Scientist: The target is an N-acetyltransferase domain-containing protein from Actinomycetes.

Target sequence: MDLELHQMDLADPSHRAVILEFLTTNRFPFHVASAPDREAVQQRIDDGAFSSPEHAVLRVDIDGSLVGIVVLDDLDDDAPMIDVRLSERSRGRGIGTTLVRALADHVFAASPDVTRIEAQTRDDNVAMRKALLRNGWVQEAQYRRTWPVDGQASRDSVAYGILREDHLSGTTTPFSSDDLRRP

Starting minibinder: MDEEEFEVVLKGLKYLRRKYPDERLDVDKLGVRRMIAGEVLDNIDLDDDDLDNEVIVVLFEVNGPIYVVFAYDLKTHKLTPKFYKKFEDALR

The two are predicted to dock like this:
């Protein structure tokens, strides 16, 4: 299994078409827009939402096939954020753990000034939380009732971080709060 | 709330965590809306060319009673925080 990350060029119409198709033909149960509207996604692409200097869009390929899209945000910051979407067909295959490692490799290599990476996920997104923890990310915060869920009570956002030095050396520097850390 | 607005909520939470790294934070999201930059930011904070830009505005209460307004400019991609001691000042 060969997992590859390829940065997409939003000036290329064929790359924009890939993003539009991926986002509108999959459902994402732990994202605010769980079934993204095609017109809304097209408008965001046209407005340059993915094209600013602080953003990068990566396609995730397994054995040459598209399995996911990752959006990097705050790239001008010392702590960029990652947002991961896997296709429905690619979930439950153990890809998330490999992907999270590859993403940290990519971000730290591409951005020498970055000292840490952050990911926020919905508290019940157990698969993503486990993928982060298996890669040595540490839970650093939980924000109560900040994640809206359509037709239901809001959920919590959980923030995870990984330090450059820990990623490169294979260590995990613990976060000081025991109530925020779950084995 | 749409996904773009929620992305600004997440950016605000990250900012607050960095600003107060050694404190236990109690953060409540009080509102999200779209506004025009000149309506929410002072002229000192903006170039004249940016006064008409659309911004996403998120209001948080932090550790009661600090109020923080984040304005995210959809054209410049700049996140501007403003801190207030009173709720009514944050609405101006």
């Amino acid at each position: 299994m060969d997992l590859e990350l390829h940065q997409m060029d939003l000036a290329d119409p064929s790359h924009r078409a890939v993003i539009l198709e991926f986002l509108t033909t999959n459902r994402f149960p732990f994202h605010v827009a769980s079934a993204p509207d095609r017109e809304a996604v097209q408008q965001r692409i046209d407005d340059g939402a993915f094209s600013s200097p602080e953003h990068a869009v990566l396609r995730v390929d397994i054995d040459g096939s598209l399995v996911g899209i990752v959006v990097l945000d705050d790239l001008d910051d010392d702590a960029p954020m990652i947002d991961v979407r896997l296709s429905e067909r690619s979930r439950g295959r153990g890809i998330g753990t490999t992907l999270v490692r590859a993403l940290a490799d990519h971000v730290f290599a591409a951005s020498p000034d970055v000292t840490r990476i952050e990911a926020q996920t919905r508290d019940d997104n157990v698969a993503m939380r486990k993928a982060l923890l298996r890669n040595g990310w540490v839970q650093e915060a939980q924000y109560r009732r900040t994640w809206p869920v359509d037709g239901q009570a809001s959920r919590d956002s959980v923030a995870y971080g990984i330090l450059r030095e820990d990623h490169l050396s294979g260590t995990t520097t613990p976060f000081s709060s025991d109530d925020l850390r779950r084995p | 709330m749409d996904e773009e607005e929620f992305e600004v909520v997440l950016k605000g939470l990250k900012y607050l965590r960095r600003k107060y790294p050694d404190e236990r934070l109690d953060v409540d999201k009080l509102g999200v809306r779209r506004m025009i930059a000149g309506e929410v930011l002072d002229n000192i904070d903006l170039d004249d060319d940016d006064l008409d830009n659309e911004v996403i505005v998120v209001l948080f209460e932090v550790n009661g009673p600090i109020y923080v307004v984040f304005a995210y400019d959809l054209k410049t991609h700049k996140l501007t925080p403003k801190f207030y001691k009173k709720f009514e000042d944050a609405l101006r």

Colleague: None of these binders has been made or assayed; all structures and outcomes are predictions.

Scientist: What happens with leucine in place of the binder's Glu4 and tyrosine in place of Phe6?

Colleague: Both sit in the first helix. Glu4 grazes target Arg44 and Ala49, while Phe6 nestles against target Val32, Trp147 and Pro148. The variant ranks worse than the starting design, which remains our reference. No reliable bound arrangement emerges. Tyrosine's hydroxyl may suit that nonpolar patch poorly, but either mutation could be responsible.

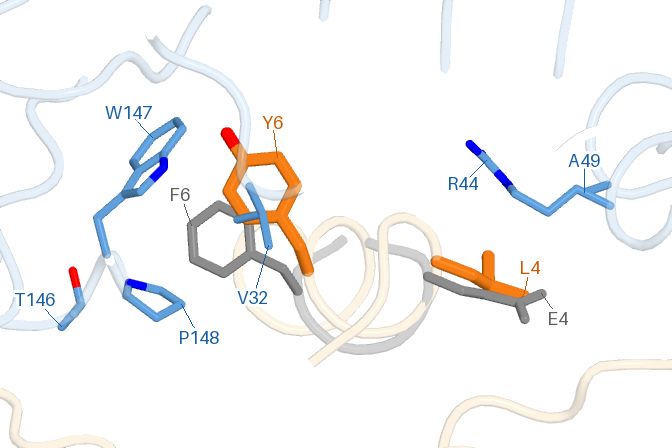
Tyrosine in place of Phe6 and leucine in place of Glu4, with old side chains gray, new ones orange, and target residues including Val32, Arg44 and Trp147 blue. Dashes in these pictures mark polar contacts in a single prediction; the description keeps to bonds found in a majority of the models.

Scientist: And isoleucine in place of Glu3, with methionine in place of Lys14?

Colleague: On the same helix, Glu3 forms a salt bridge with target Arg85. Lys14 bridges to target Asp74 and Asp77, hydrogen-bonds to the target's Ala79 backbone and lies against its Met81 and Glu118. Predicted affinity is far lower, with no dependable placement. Neither replacement is charged, so lost charge pairing is a likely cause.

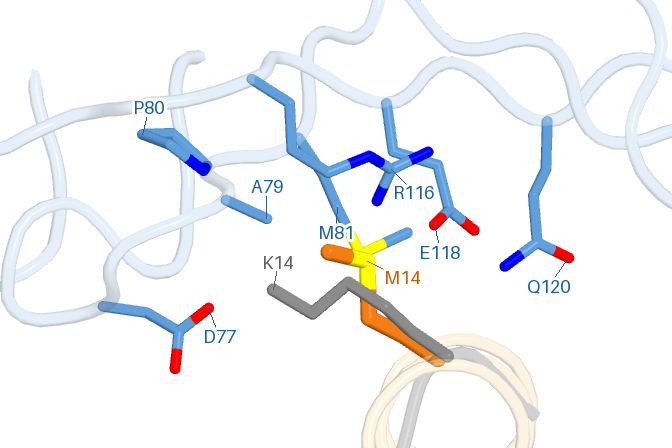
Methionine in place of Lys14, overlaid on the earlier design's pose near target Asp77, Ala79 and Met81.

Scientist: What about histidine in place of Arg24?

Colleague: That loop arginine pairs with target Asp179. The mutation is predicted to be neutral and is not kept. Histidine only brushes target Arg181, suggesting the salt bridge contributes little.

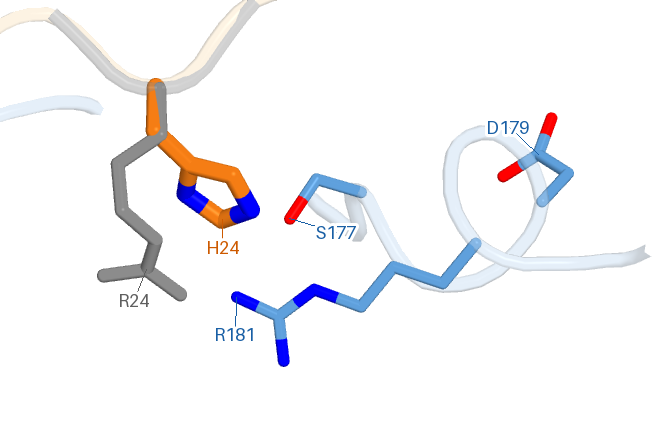
Histidine in place of Arg24, near target Asp179 and Arg181.

Scientist: Valine in place of Glu7, and arginine in place of Lys86?

Colleague: Glu7, in the first helix, pairs with target Arg44 but sits near the negative target Asp83. Lys86 is in a loop without lasting target contact. This variant is predicted to bind better and becomes the reference. Val7 skims target Asp73, and Arg86 stays unengaged. Binder Glu3 gains contacts with target Ala33 and Arg44, and binder Val27 with target Tyr143. Relief of charge repulsion is plausible, though neither mutation is isolated.

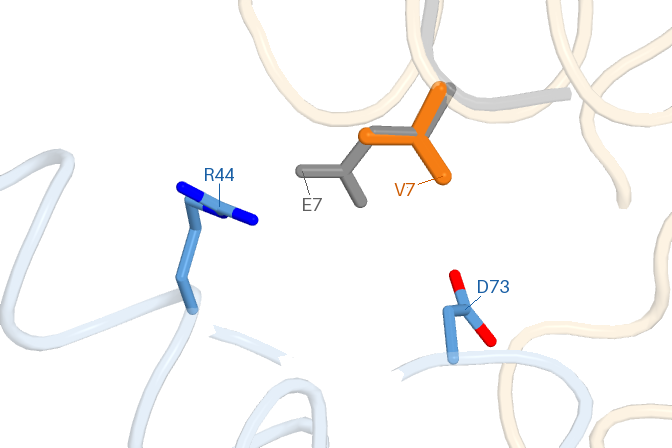
Valine in place of Glu7, near target Arg44 and Asp73.

Scientist: How does lysine in place of Arg17 fare?

Colleague: From the first helix, Arg17 hydrogen-bonds to the target's Glu140 backbone and rests on its Phe175. The variant ranks about the same, so the reference stands. Lysine lies against target Glu140 and Ala141; apparently another long, positive side chain can serve.

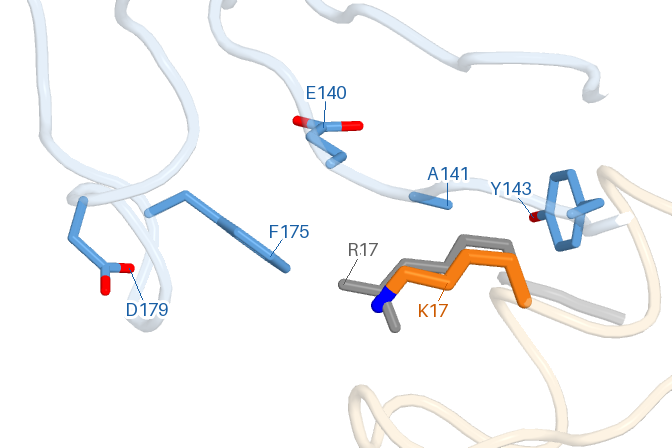
Lysine in place of Arg17, near target Glu140, Ala141 and Phe175.

Scientist: Lysine in place of Arg18, with glutamine in place of Asp28?

Colleague: Arg18, on that helix, bridges to target Asp77 and Asp78; the strand residue Asp28 has no regular target partner. The pair is predicted to be deleterious. Lys18 keeps both bridges and Gln28 stays unengaged, so the contacts don't explain it.

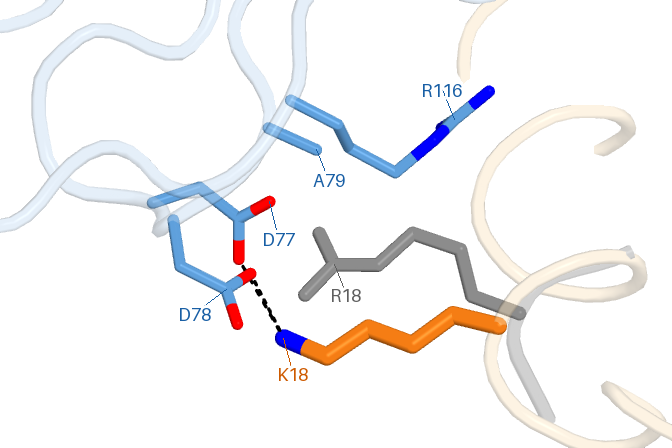
Lysine in place of Arg18, near target Asp77 and Asp78.

Scientist: What of asparagine in place of Lys14 and serine in place of Asp28?

Colleague: Lys14 pairs with target Asp74 and Asp77, while Asp28 is off the interface. The variant ranks far worse, and its position on the target is uncertain. Asparagine lacks lysine's reach and charge, which probably matters more than the strand mutation.

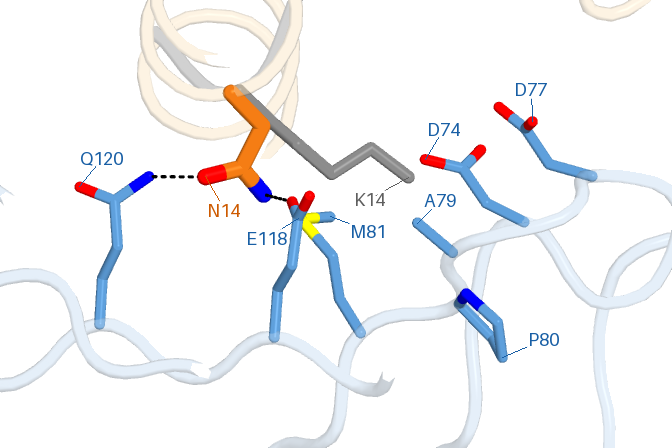
Asparagine in place of Lys14, near target Asp74, Asp77 and Glu118.

Scientist: And leucine in place of His77?

Colleague: This strand histidine leans on target Ser52 and Glu54. Predicted affinity is lower. Leucine retains only the Glu54 contact, and binder Glu3 loses its packing against target Arg44. A polar ring may suit this polar patch better than a hydrocarbon.

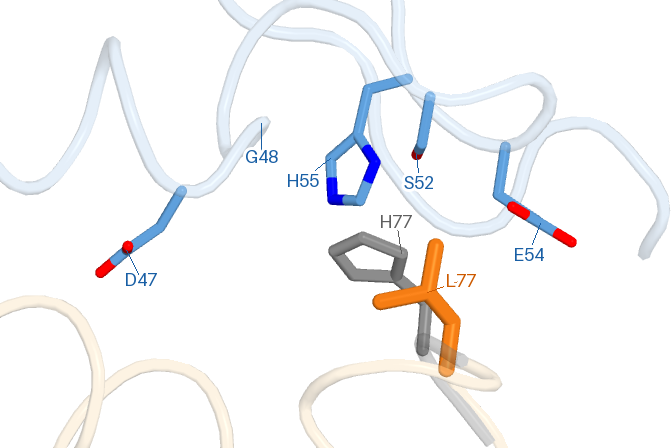
Leucine in place of His77, near target Ser52, Glu54 and His55.

Scientist: What does leucine in place of Arg17 do?

Colleague: Arg17 reaches the target's Glu140 backbone and Phe175. The variant is predicted to bind worse. Leucine meets only target Ala141 and makes no hydrogen bond. Since lysine is predicted to be tolerated, length and positive charge seem useful here.

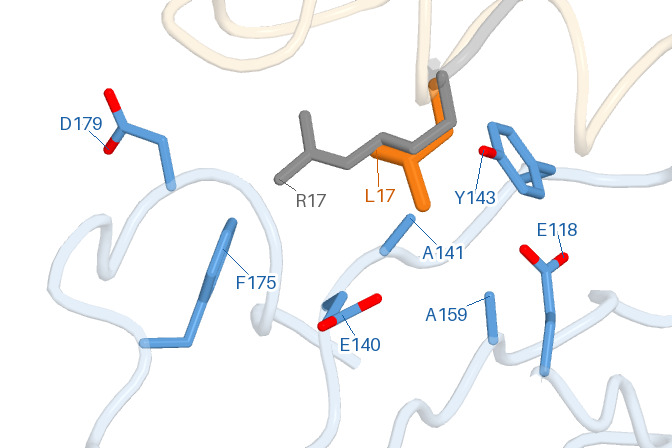
Leucine in place of Arg17, near target Glu140, Ala141 and Phe175.

Scientist: Serine in place of Lys14, plus glutamine in place of Asp26?

Colleague: Both original residues make salt bridges, Lys14 to target Asp74 and Asp77, and the loop's Asp26 to target Arg144. The combination is predicted to be severely damaging, and no convincing complex emerges. Though never mutated alone, Lys14 is common to three large setbacks, suggesting this acidic site needs its charge.

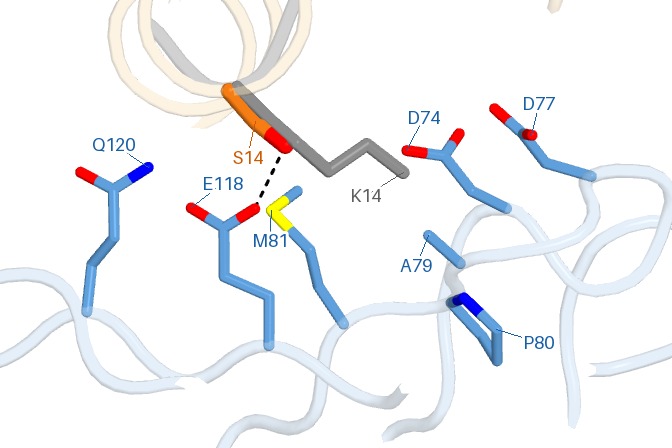
Serine in place of Lys14, near target Asp74, Asp77 and Met81.

Scientist: How about lysine in place of Arg18 with glycine in place of His77?

Colleague: Arg18 pairs with target Asp77 and Asp78, and His77 touches target Ser52 and Glu54. This ranks worse. Lys18 preserves the bridges and binder Arg17 gains one to target Glu140, but Gly77 hardly reaches target Glu54. Lost packing or a more flexible strand could be responsible, as could the lysine.

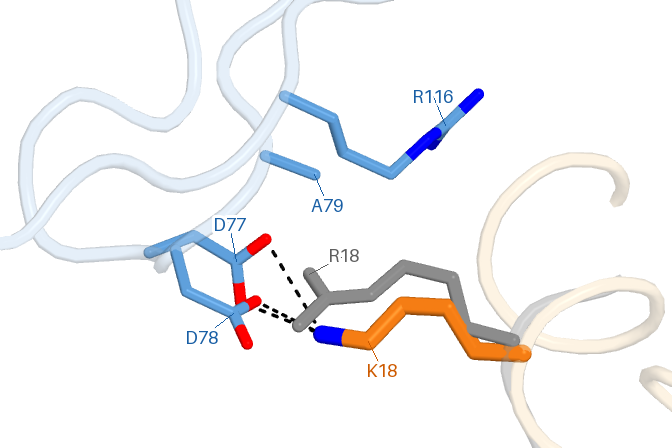
Lysine in place of Arg18, beside target Asp77, Asp78 and Ala79.

Scientist: Isoleucine in place of Leu13, and asparagine in place of His77?

Colleague: Leu13, in the first helix, fits against target Tyr143 and Thr146, and its backbone hydrogen-bonds to that tyrosine. His77 meets target Ser52 and Glu54. Predicted affinity is much lower, with no trustworthy bound structure. Isoleucine branches next to the backbone, which may disturb the helix or its fit, but the asparagine could contribute.

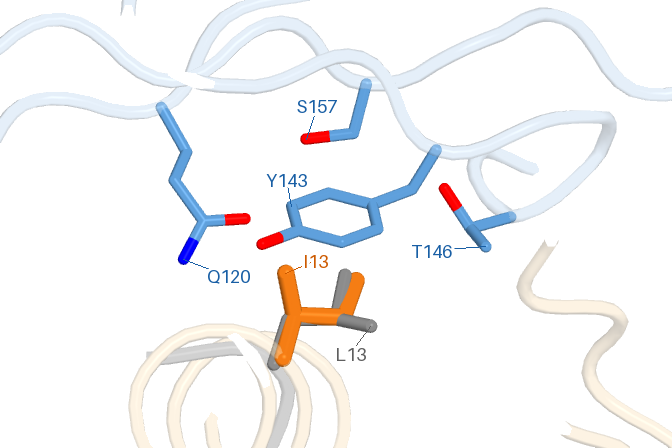
Isoleucine in place of Leu13, near target Tyr143 and Thr146.

Scientist: What follows from serine in place of Glu3 and glutamine in place of Val27?

Colleague: Glu3 engages target Ala33, Arg44 and Arg85, while Val27, on a strand, rests against target Tyr143. The variant is predicted to bind worse. Ser3 makes only glancing contacts, Gln27 shifts to target Arg144, and binder Asp26 loses its bridge to that arginine. Lost charge pairing at either site could explain it.

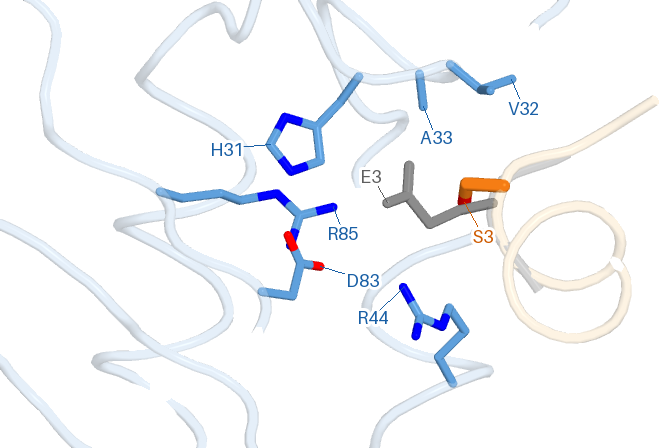
Serine in place of Glu3, near target Ala33, Arg44 and Arg85.

Scientist: And isoleucine in place of Leu13 with serine in place of Arg24?

Colleague: Leu13 sits against target Tyr143 and Thr146; Arg24 now only grazes target Asp179 and Leu180. The variant ranks far worse and cannot be placed reliably. Because histidine at binder position 24 is predicted to be neutral, suspicion falls on isoleucine.

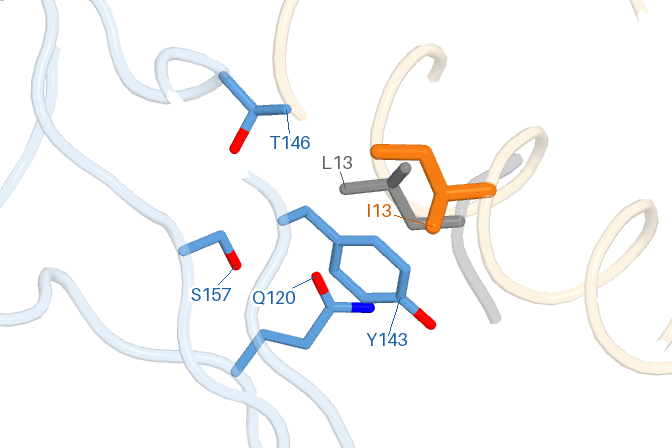
Isoleucine in place of Leu13, beside target Gln120, Tyr143 and Thr146.

Scientist: What about lysine in place of Leu10?

Colleague: Leu10, in the first helix, touches target Gln120 and hydrogen-bonds to it through its own backbone. The mutation is predicted to be beneficial and joins the reference. Lysine keeps those contacts and adds target Met81, while binder Glu3 picks up target Val32. Lysine's long stem probably supplies packing, and its charge may suit the acidic surroundings, although no salt bridge appears.

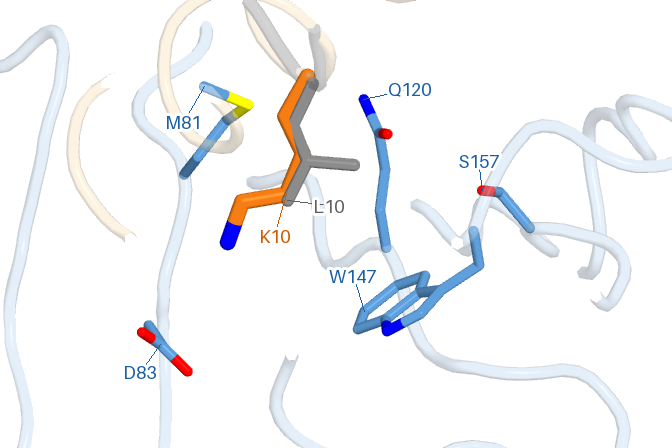
Lysine in place of Leu10, near target Met81, Asp83 and Gln120.

Scientist: Isoleucine in place of Leu13, with proline in place of Arg24?

Colleague: Leu13 still meets target Tyr143 and Thr146, and Arg24 has no persistent contact in this reference. The variant is predicted to bind far worse. Ile13 touches target Gln120, Tyr143 and Thr146 but lacks the backbone hydrogen bond; Pro24 skims target Arg144. Proline may distort the loop, yet all three Ile13 variants fall sharply, suggesting leucine's shape matters.

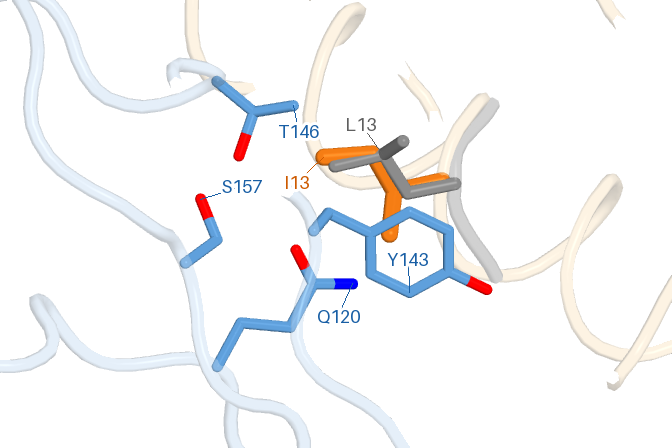
Isoleucine in place of Leu13, among target Gln120, Tyr143, Thr146 and Ser157.

Scientist: How about asparagine in place of Asp22 and leucine in place of Lys29?

Colleague: The loop's Asp22 lightly touches target Asp179 and Arg181, and the strand's Lys29 rests on target Thr146. Predicted affinity is higher, making this the reference. Asn22 just brushes target Arg181, and Leu29 target Thr146. Binder His77 gains a hydrogen bond to the target's Asp47 backbone, while binder Glu4 loses a bridge to target Arg44. Removing a negative charge near target Asp179 might help, but the contacts give no clear explanation.

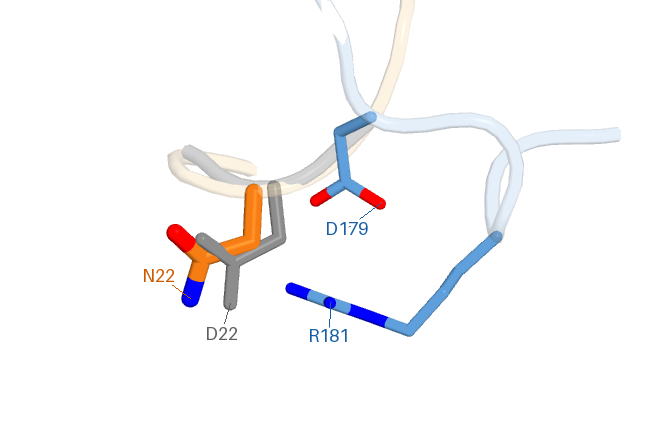
Asparagine in place of Asp22, near target Asp179 and Arg181.

Scientist: And tyrosine in place of Thr80, with lysine in place of Phe87?

Colleague: Neither Thr80, on a strand, nor Phe87, in the second helix, holds any target contact. The pair is predicted to be advantageous and is kept. The new residues also stay off the interface, but binder Asn22 and Arg24 gain backbone-to-backbone hydrogen bonds with target Arg181, and Arg24 settles against target Leu180. The effect is presumably indirect, and neither mutation can be singled out.

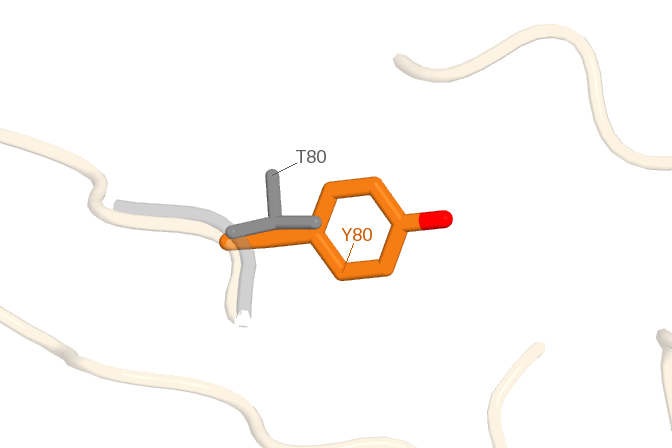
Tyrosine in place of Thr80, with no target residue near enough to show.

Scientist: Which design comes out best overall?

Colleague: That one, which ranks far better than the start and has a confidently predicted interface. It carries Val7, Lys10, Asn22, Leu29, Tyr80, Arg86 and Lys87.

Final sequence: MDEEEFVVVKKGLKYLRRKYPNERLDVDLLGVRRMIAGEVLDNIDLDDDDLDNEVIVVLFEVNGPIYVVFAYDLKTHKLYPKFYKRKEDALR

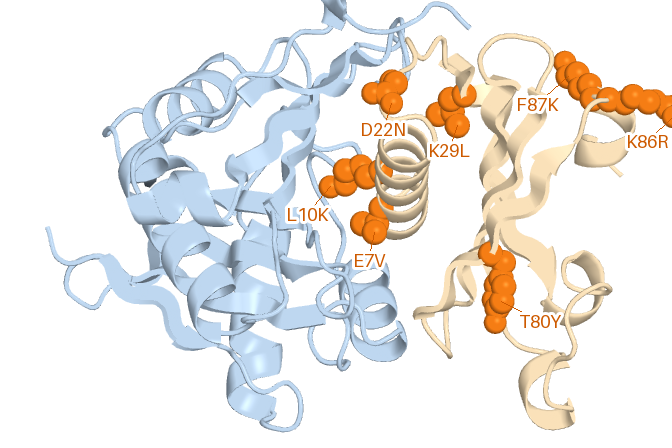
The whole final complex, with the target pale blue, the binder pale orange and side chains that differ from the start as orange spheres.

Scientist: So what does this target want from a binder?

Colleague: The predictions favor a first helix that presents positive side chains to the target's Asp73, Asp74, Asp77 and Asp78. Binder Lys14 appears central, flanked by Arg18 and the unvaried Lys11. They also favor lysine over leucine at binder position 10, arginine or lysine at 17, and possibly uncharged residues at 7 and 22.

For packing, they favor keeping binder Phe6 against target Val32, Trp147 and Pro148, Leu13 and Val27 against target Tyr143, and the polar His77 beside target Ser52 and Glu54. Acidic side chains fit where they meet target arginines, as binder Glu3 and Asp26 do.

They argue against leucine at binder position 17 or 77 and, most strongly though only from paired mutations, against neutral replacements for Lys14 or isoleucine in place of Leu13.